The starting design was a 75-residue minibinder, modeled with two helices lying against a STAS/SEC14 domain-containing protein from Burkholderiales. All structures here were computed, so every effect on binding is a prediction rather than a measurement.

Target sequence: MTIQVEFATPNHIDIRVNGLMLRDDVDSTKYQIHDLMQEHGKCMVMIRLESGLLGMQALVSWDDIDVDHYIKEHIIRLAVVGDLRWRDSALLYLFNSMVPFQIEYFPSAHEELATAWLTHPVDVASNG

Starting binder sequence: NNEEIIERLEEELAEAIIALGIMKAEFDSIYEEYQRQGGKSAELYRRLKRIKSRMRPILIRGLNLAEEIWRRKAQ

Predicted complex (target, then binder):
């Protein structure tokens, strides 16, 4: 298994990526995320790039345009946790253009910060 | 002459990023029209698929460049 998807309450999707990514696994993962978002609405997303990750080239398979658009519309915030080796590659893929949600990259040692950032409410300043 | 190689690789990566940005802007513009037409235009959908297909090899090259630059700088 190169990609594993789990749902955690409230409305959090955890994705673990390891090994050699295969196009079929990426496509299956996108459909799993889509189904979770259809069931639960907008979600916080955590992507964990585990130490066995060999590359990210399979992530560029874009077989279903409507599924991709739906997923991007239903992400509230996206945190990536991984080795600094992958930071620029991950951001290149994820920023494939301007996206409407915040993305932050955290080194593997700082997973706690990623979790805190992902769940931290964003206060809207009240005008007095 | 590792520094010169890194500089050339960074130039190639910058070119890939620019090309991807232009293609993504085109994609987003066409997707907006596709949605305005009710998401039923087979012609617009085919154009969107073609743009994604053109972007795919460029993005793969960009990912490979980023890894090579990291590897060379880490030495």
């Amino acid at each position: 298994m190169t990609i594993q998807v789990e749902f955690a309450t409230p409305n959090h999707i955890d994705i673990r990526v390891n090994g050699l990514m295969l196009r079929d696994d990426v496509d299956s993962t996108k459909y799993q995320i889509h189904d979770l978002m259809q069931e639960h609405g907008k979600c916080m997303v955590m992507i964990r790039l585990e130490s066995g990750l060999l590359g990210m080239q399979a992530l560029v398979s874009w077989d279903d345009i409507d599924v991709d658009h739906y997923i991007k519309e239903h992400i509230i915030r996206l945190a990536v946790v991984g080795d600094l080796r992958w930071r620029d590659s991950a951001l290149l893929y994820l920023f494939n253009s301007m996206v409407p949600f915040q993305i932050e990259y955290f080194p593997s040692a700082h997973e706690e910060l990623a979790t805190a950032w992902l769940t931290h409410p964003v206060d809207v300043a009240s005008n007095g | 002459n590792n520094e010169e190689i890194i500089e050339r690789l960074e130039e190639e990566l910058a070119e890939a990023i620019i090309a991807l940005g232009i293609m993504k802007a085109e994609f987003d513009s066409i997707y907006e029209e596709y949605q305005r037409q009710g998401g039923k235009s087979a012609e617009l959908y085919r154009r969107l698929k073609r743009i994604k297909s053109r972007m795919r090899p460029i993005l793969i090259r960009g990912l490979n460049l980023a890894e090579e630059i990291w590897r060379r700088k880490a030495q």

At one end of the interface, binder F27, Y31, Y45, K49 and K52 gathered around target I65, with Y31 also hydrogen-bonding to target D66. Farther along the second helix, binder R56, L59, I60 and L63 covered a largely nonpolar patch that included target V60, L92 and Y93. Beyond them, binder E67 and W70 met target W86 and R85, respectively.

Each candidate was made from, and compared with, the best design up to that point, called the parent sequence. All substitutions are in the binder.

## Candidate 1: A66I

The predicted affinity of the A66I variant came out ahead of the starting design's. Alanine, on the second helix, had only grazed target S89, whereas isoleucine rested against target D88 and L92. The larger nonpolar side chain probably filled space that alanine left open. Binder E67 also traded its contact with target W86 for a salt bridge to R85, and binder N64 lost its hydrogen bond to target Q57. This variant became the parent sequence.

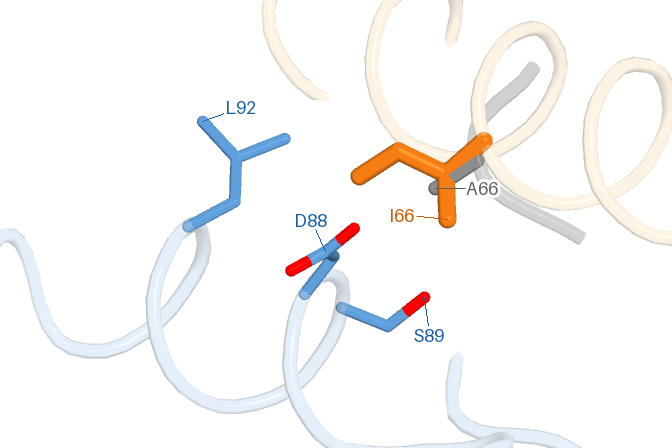
A66I beside target D88, S89 and L92, with the old side chain in gray, the new one in orange and target residues in blue. Here and below, any dashes link polar atoms that lie close in one sampled model; only those that persist from model to model count as bonds in the text.

## Candidate 2: L59F

Incorporating L59F was predicted to leave affinity about the same. Leucine lay against target V60, L92, Y93 and F95, and phenylalanine kept these contacts apart from Y93. Either hydrophobic side chain seemed to suit the patch in this setting, and the parent sequence was retained.

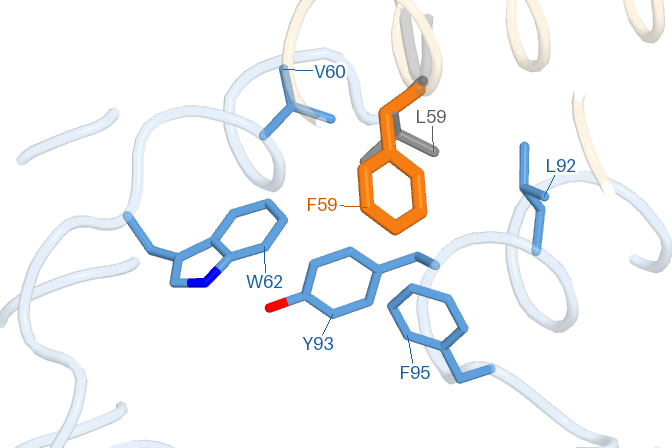
L59F with target V60, W62, L92, Y93 and F95.

## Candidate 3: F27Y+K49F+L63Q

In the F27Y+K49F+L63Q variant, predicted recognition of the target was poorer than in the parent sequence. Both new aromatic rings only brushed target I65, which the original residues had pressed against. Glutamine at 63 hydrogen-bonded to target S89 and touched Y93, but gave up leucine's contact with L92. Looser nonpolar packing at both sites may explain the decline, and the set was dropped.

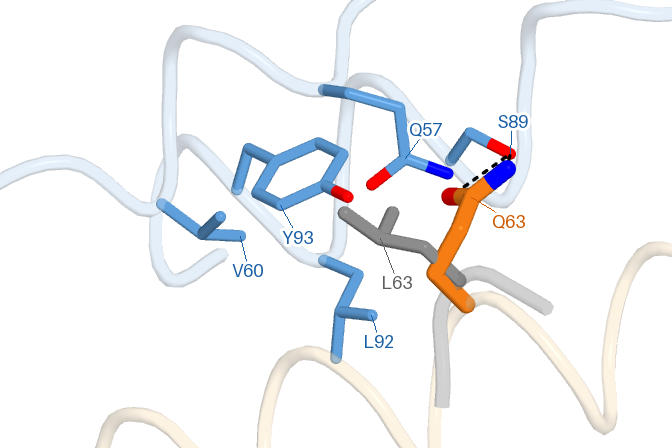
L63Q with target Q57, V60, S89, L92 and Y93.

## Candidate 4: Y31R+L48E+R56K

For Y31R+L48E+R56K, the computed effect on binding was strongly unfavorable, and the set was discarded. Binder Y31 and L48 had both lain against target I65, and R56 against V60. The variant could not be placed reliably, so its contacts are unknown. Putting charged groups beside a hydrophobic isoleucine was a plausible cost.

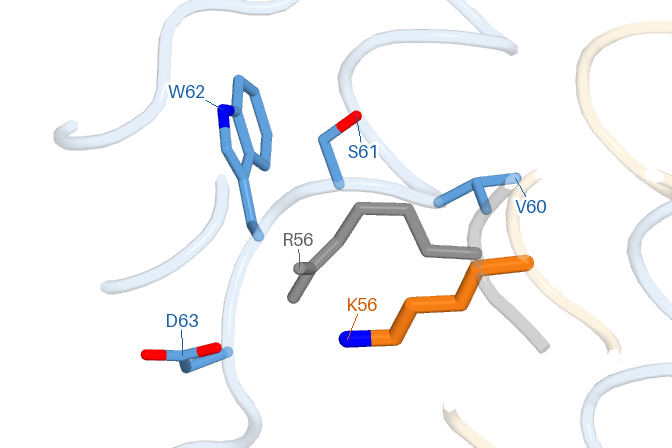
R56K with target V60, S61, W62 and D63.

## Candidate 5: D28S+Q35L+I66M

The predicted affinity of D28S+Q35L+I66M came out roughly even with that of the parent sequence, which stayed in place. Serine at 28 skimmed target M98 as aspartate had, and leucine at 35 lost glutamine's hydrogen bond to target H69. Methionine at 66 retained target D88 and L92 and added S89, suggesting that another sizable nonpolar residue could serve there.

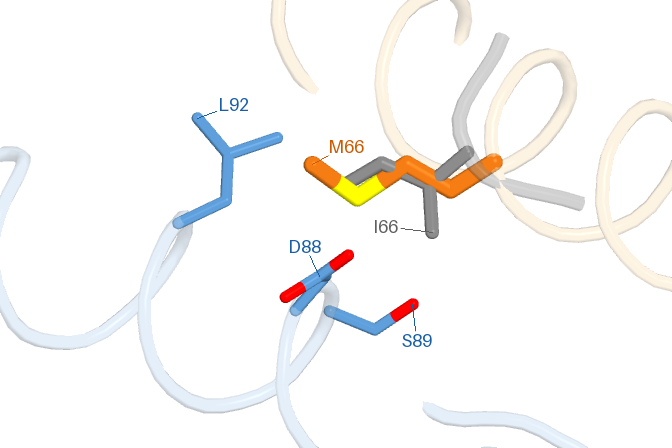
I66M with target D88, S89 and L92.

## Candidate 6: F27R+Y34L+R56Q

Introducing F27R+Y34L+R56Q was predicted to reduce affinity. Arginine at 27 left target I65 and only grazed N96, while leucine at 34 could not replace tyrosine's hydrogen bond to target D66. Glutamine at 56 still touched target V60. The first-helix losses offer a possible explanation, though binder E67 also lost its salt bridge. None of these substitutions was kept.

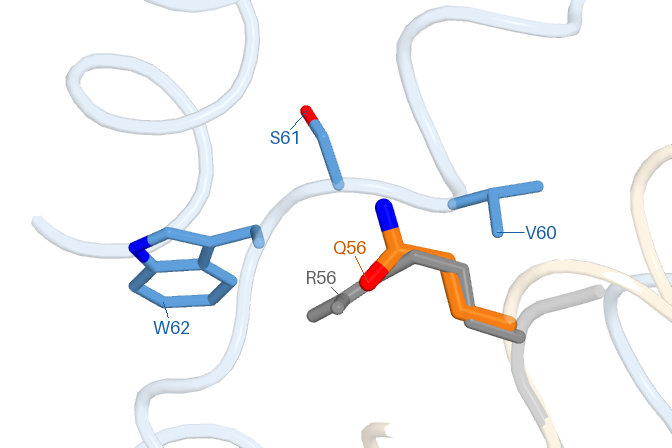
R56Q with target V60, S61 and W62.

## Candidate 7: F27I+L59Y+W70D

With F27I+L59Y+W70D, modeled recognition was far poorer than in the parent sequence, and no dependable binding arrangement emerged. The original residues had touched target I65, the V60 patch and R85, respectively. Tyrosine may have brought a hydroxyl into nonpolar surroundings, while the other substitutions removed broad aromatic surfaces. Their effects could not be separated, and the set was dropped.

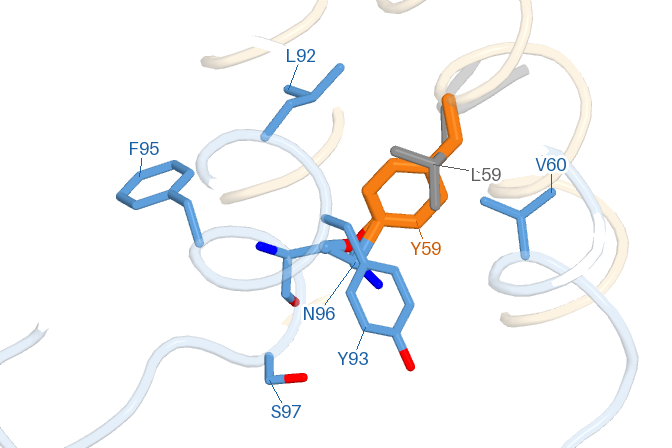
L59Y with target V60, L92, Y93, F95, N96 and S97.

## Candidate 8: E67Q

E67Q had essentially no effect on predicted binding, leaving the parent sequence unchanged. Glutamate's salt bridge to target R85 gave way to hydrogen bonds from glutamine to the R85 backbone and S89, along with contact with W86. These neutral polar interactions apparently made up for the lost charge pair.

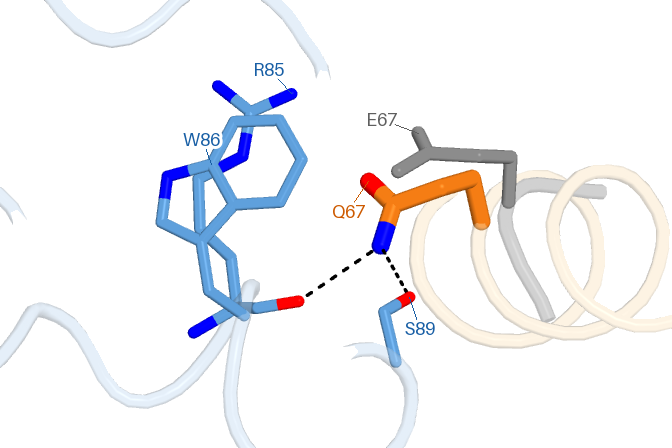
E67Q with target R85, W86 and S89.

## Candidate 9: Y31F+L59I+E67M

In predicted affinity, Y31F+L59I+E67M fell behind the parent sequence and was set aside. Phenylalanine at 31 stayed against target I65 and H69 but lacked the hydroxyl that had bonded to D66. Isoleucine at 59 reached only target V60, losing L92, Y93 and F95, perhaps because it branches closer to the backbone than leucine. Methionine at 67 replaced the salt bridge with glancing contacts. Any of these losses could have contributed.

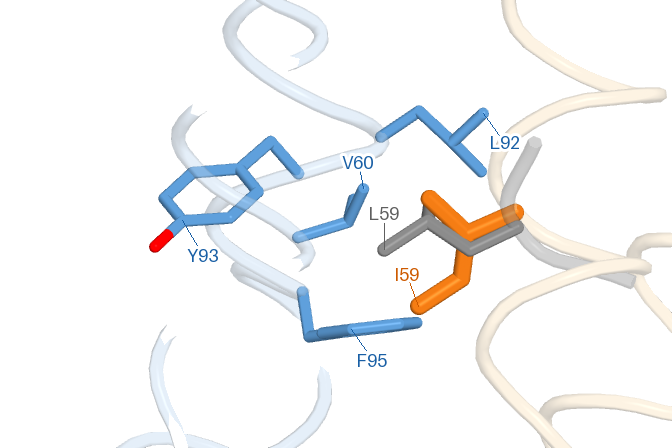
L59I with target V60, L92, Y93 and F95.

## Candidate 10: A25G+L59K+E67K

Incorporating A25G+L59K+E67K was predicted to reduce affinity sharply. Glycine at 25, a poor helix former, lost alanine's faint contact with target M98. Lysine at 59 kept target V60 and hydrogen-bonded to N96, but abandoned L92, Y93 and F95. Lysine at 67 could not pair with the like-charged target R85. Both lysines seemed poorly matched to their surroundings, and the parent sequence stood.

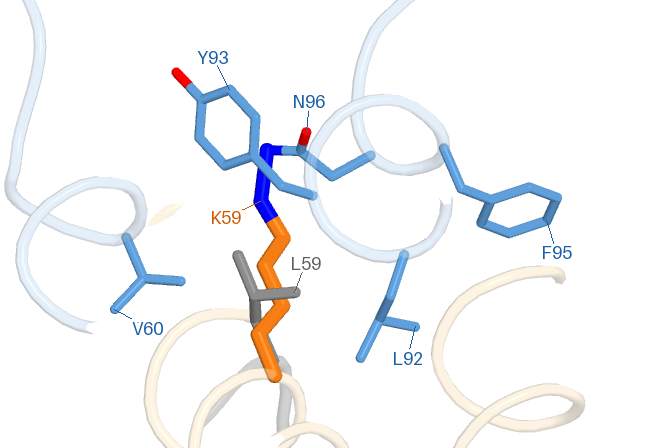
L59K with target V60, L92, Y93, F95 and N96.

## Candidate 11: Y31Q+L48E+K49I

In the Y31Q+L48E+K49I variant, predicted recognition was much poorer than in the parent sequence. All the replaced residues had contacted target I65, and K49 had also touched W62. The modeled placement was too uncertain to read new contacts, but disturbing several neighbors of I65 at once may have undone its nonpolar cover. The set was discarded.

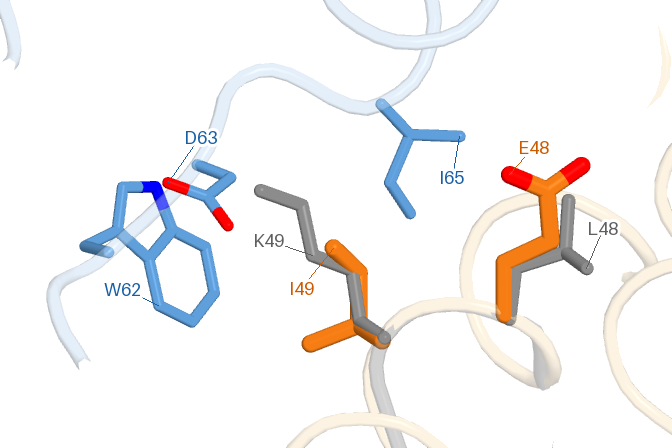
K49I and L48E, laid onto the earlier design's pose, with target W62, D63 and I65.

## Candidate 12: Q35V+K49R+K52E

The computed effect of Q35V+K49R+K52E was strongly unfavorable, and it was not carried forward. Binder K52 had formed salt bridges with target D63 and D68, so glutamate there might be repelled. Valine at 35 could not hydrogen-bond to target H69 as glutamine had, while arginine preserved the charge at 49. Without a trustworthy placement, repulsion remained only a possible cause.

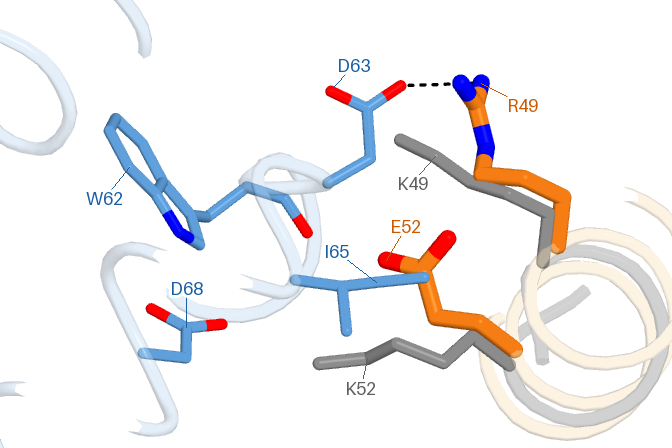
K52E and K49R with target W62, D63, I65 and D68.

## Candidate 13: Y31T

The predicted affinity of Y31T came out about level with that of the parent sequence, which was kept. Threonine lost tyrosine's contact with target I65 and its hydrogen bond to D66, and only skimmed H69. The contacts do not explain this tolerance. It does caution against blaming the earlier combined declines simply on the loss of Y31.

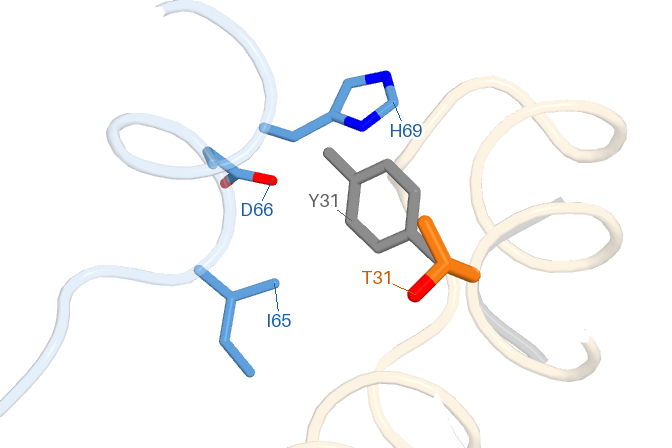
Y31T with target I65, D66 and H69.

## Candidate 14: K24L+K49E+K52F

Introducing K24L+K49E+K52F was predicted to weaken binding greatly, and the variant had no convincing position on the target. Binder K24 had hydrogen-bonded to the backbone of target M98, while K49 and K52 had flanked target I65. Replacing the latter pair removed positive charge and added negative charge near target D63 and D68, a likely mismatch. The set was dropped.

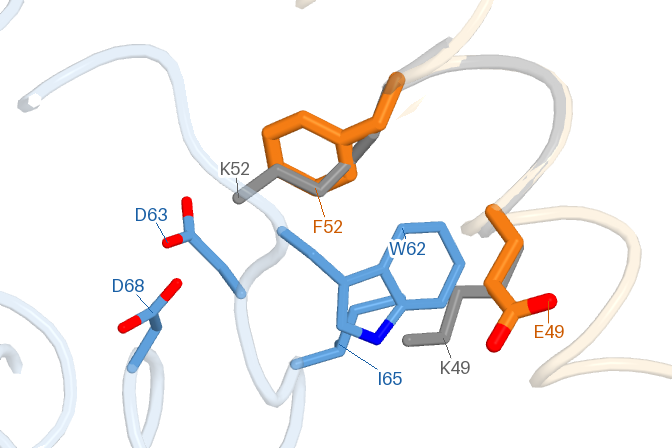
K52F and K49E, laid onto the earlier design's pose, with target W62, D63, I65 and D68.

## Candidate 15: K24P

With K24P, predicted recognition was about equal to that of the parent sequence, so lysine stayed. Proline lost the hydrogen bond to the target M98 backbone but rested against S97 and M98. Elsewhere, binder L20 reached target L92 and binder K49 paired with target D63. The hydrogen bond appeared dispensable, though these gains may have offset its loss.

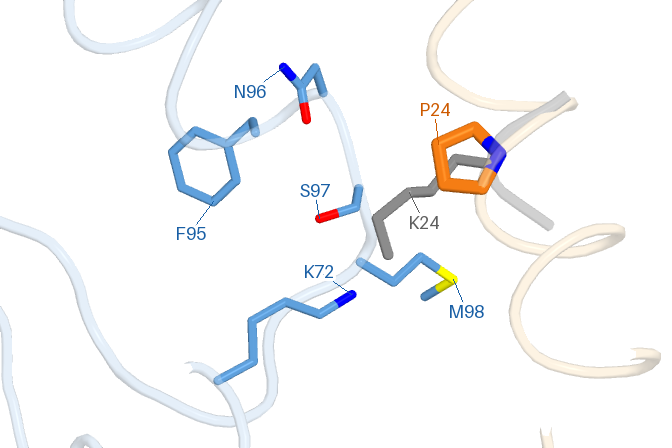
K24P with target K72, F95, N96, S97 and M98.

## Candidate 16: R56A+L59F+L63F

For R56A+L59F+L63F, the computed effect on binding was strongly favorable. Alanine at 56 still touched target V60, and phenylalanine at 59 covered V60, L92, Y93 and F95 as leucine had. Phenylalanine at 63 kept target S89 and L92 and extended to M56, V60 and Y93. Binder L20 and K24 also gained contacts with target L92 and F95, respectively.

The paired rings probably covered the hydrophobic patch more fully, perhaps helped by removal of the bulky arginine. L59F alone had been neutral, so the gain seemed to need one or both of its companions. This variant became the parent sequence.

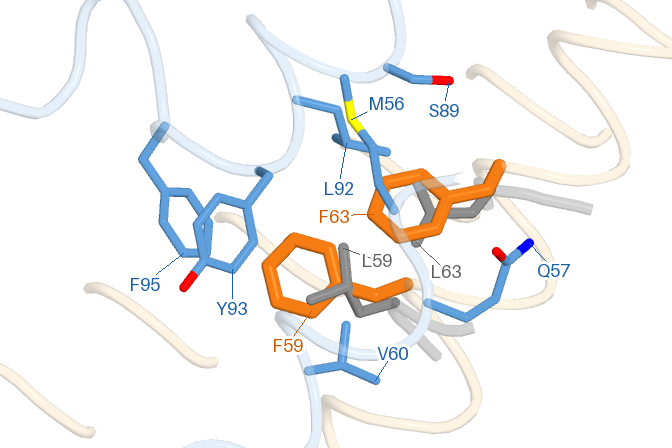
L63F and L59F with target M56, Q57, V60, S89, L92, Y93 and F95.

## Candidate 17: D28E

The predicted affinity of D28E came out behind that of the new parent sequence. Aspartate had made no consistent target contact, and the longer glutamate only brushed target M98. Binder K24 now lay near target K72, a potentially repulsive pairing, but the contacts gave no firm explanation. Aspartate was retained.

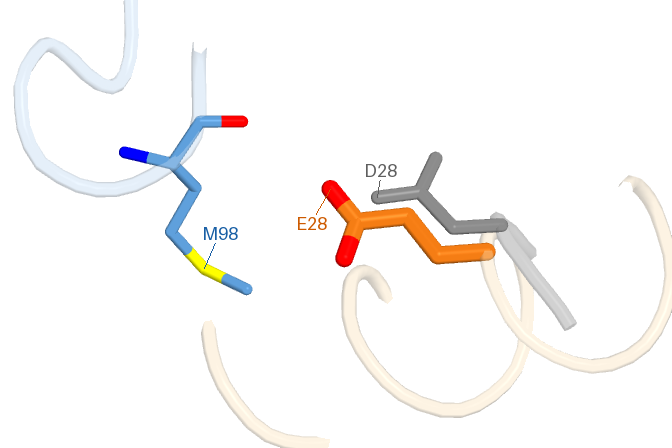
D28E with target M98.

## Candidate 18: F59L

Incorporating F59L was predicted to reduce affinity. Leucine held target V60 and L92 but lost Y93 and F95, and binder L20 and I60 also lost contacts. This reversal showed that phenylalanine contributed alongside A56 and F63, although it had offered no advantage alongside R56 and L63. Its value apparently depended on its neighbors, and F59 was kept.

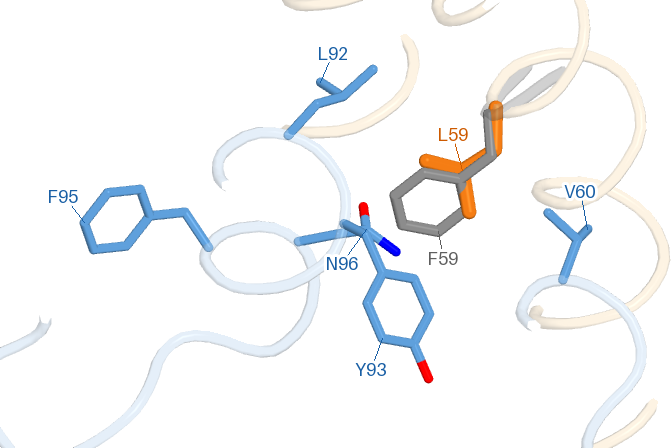
F59L with target V60, L92, Y93, F95 and N96.

## Candidate 19: I17T

In the I17T variant, predicted recognition roughly matched that of the parent sequence. Threonine, on the first helix, sat against target L92, which isoleucine had only grazed. Binder K52 gained a salt bridge to target D68 while binder K49 lost one to D63. These small exchanges seemed to balance, and I17 stayed.

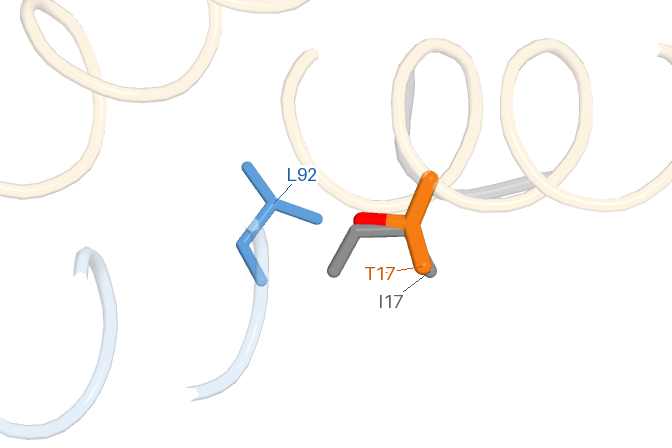
I17T with target L92.

## The final design and what the target favors

The best design overall was candidate 16, carrying R56A+L59F+L63F+A66I. Its predicted binding was far better than the starting design's, and its interface was modeled with confidence.

Final binder sequence: NNEEIIERLEEELAEAIIALGIMKAEFDSIYEEYQRQGGKSAELYRRLKRIKSRMAPIFIRGFNLIEEIWRRKAQ

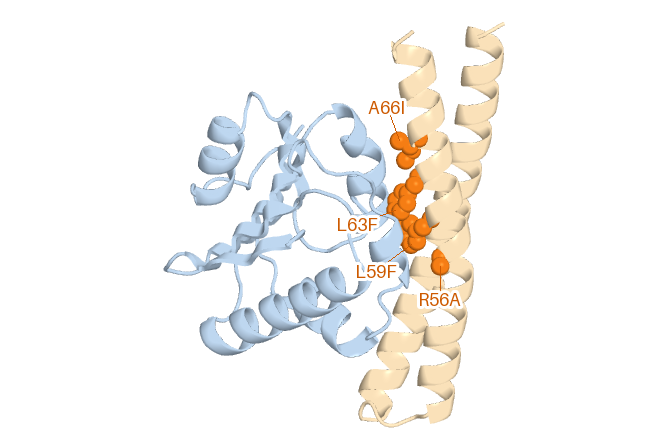
The whole final complex, with the target in pale blue, the binder in pale orange and side chains that differ from the start as orange spheres.

The predictions favored broad hydrophobic coverage of target M56, V60, L92, Y93 and F95. Phenylalanines at binder 59 and 63 supplied it, accompanied by a small alanine at 56, although the separate contributions of A56 and F63 remained unknown. Binder 66 favored a larger nonpolar residue than alanine beside target D88 and S89.

Around target I65, the favored arrangement kept binder F27, Y45 and L48 as nonpolar cover, with lysines at 49 and 52 near acidic target D63 and D68. That preference rested on combined substitutions. Binder Y31 and Y34 hydrogen-bonded to target D66, though threonine was tolerated at 31. Near target R85, binder 67 accepted glutamate or glutamine, with W70 lying against the arginine.

The predictions argued against combinations that put acidic residues at binder 48, 49 or 52, replaced F27, or placed polar side chains at 59 or 63, and against glutamate at 28. They gave the strongest support to filling the nonpolar patch with side chains that fit together.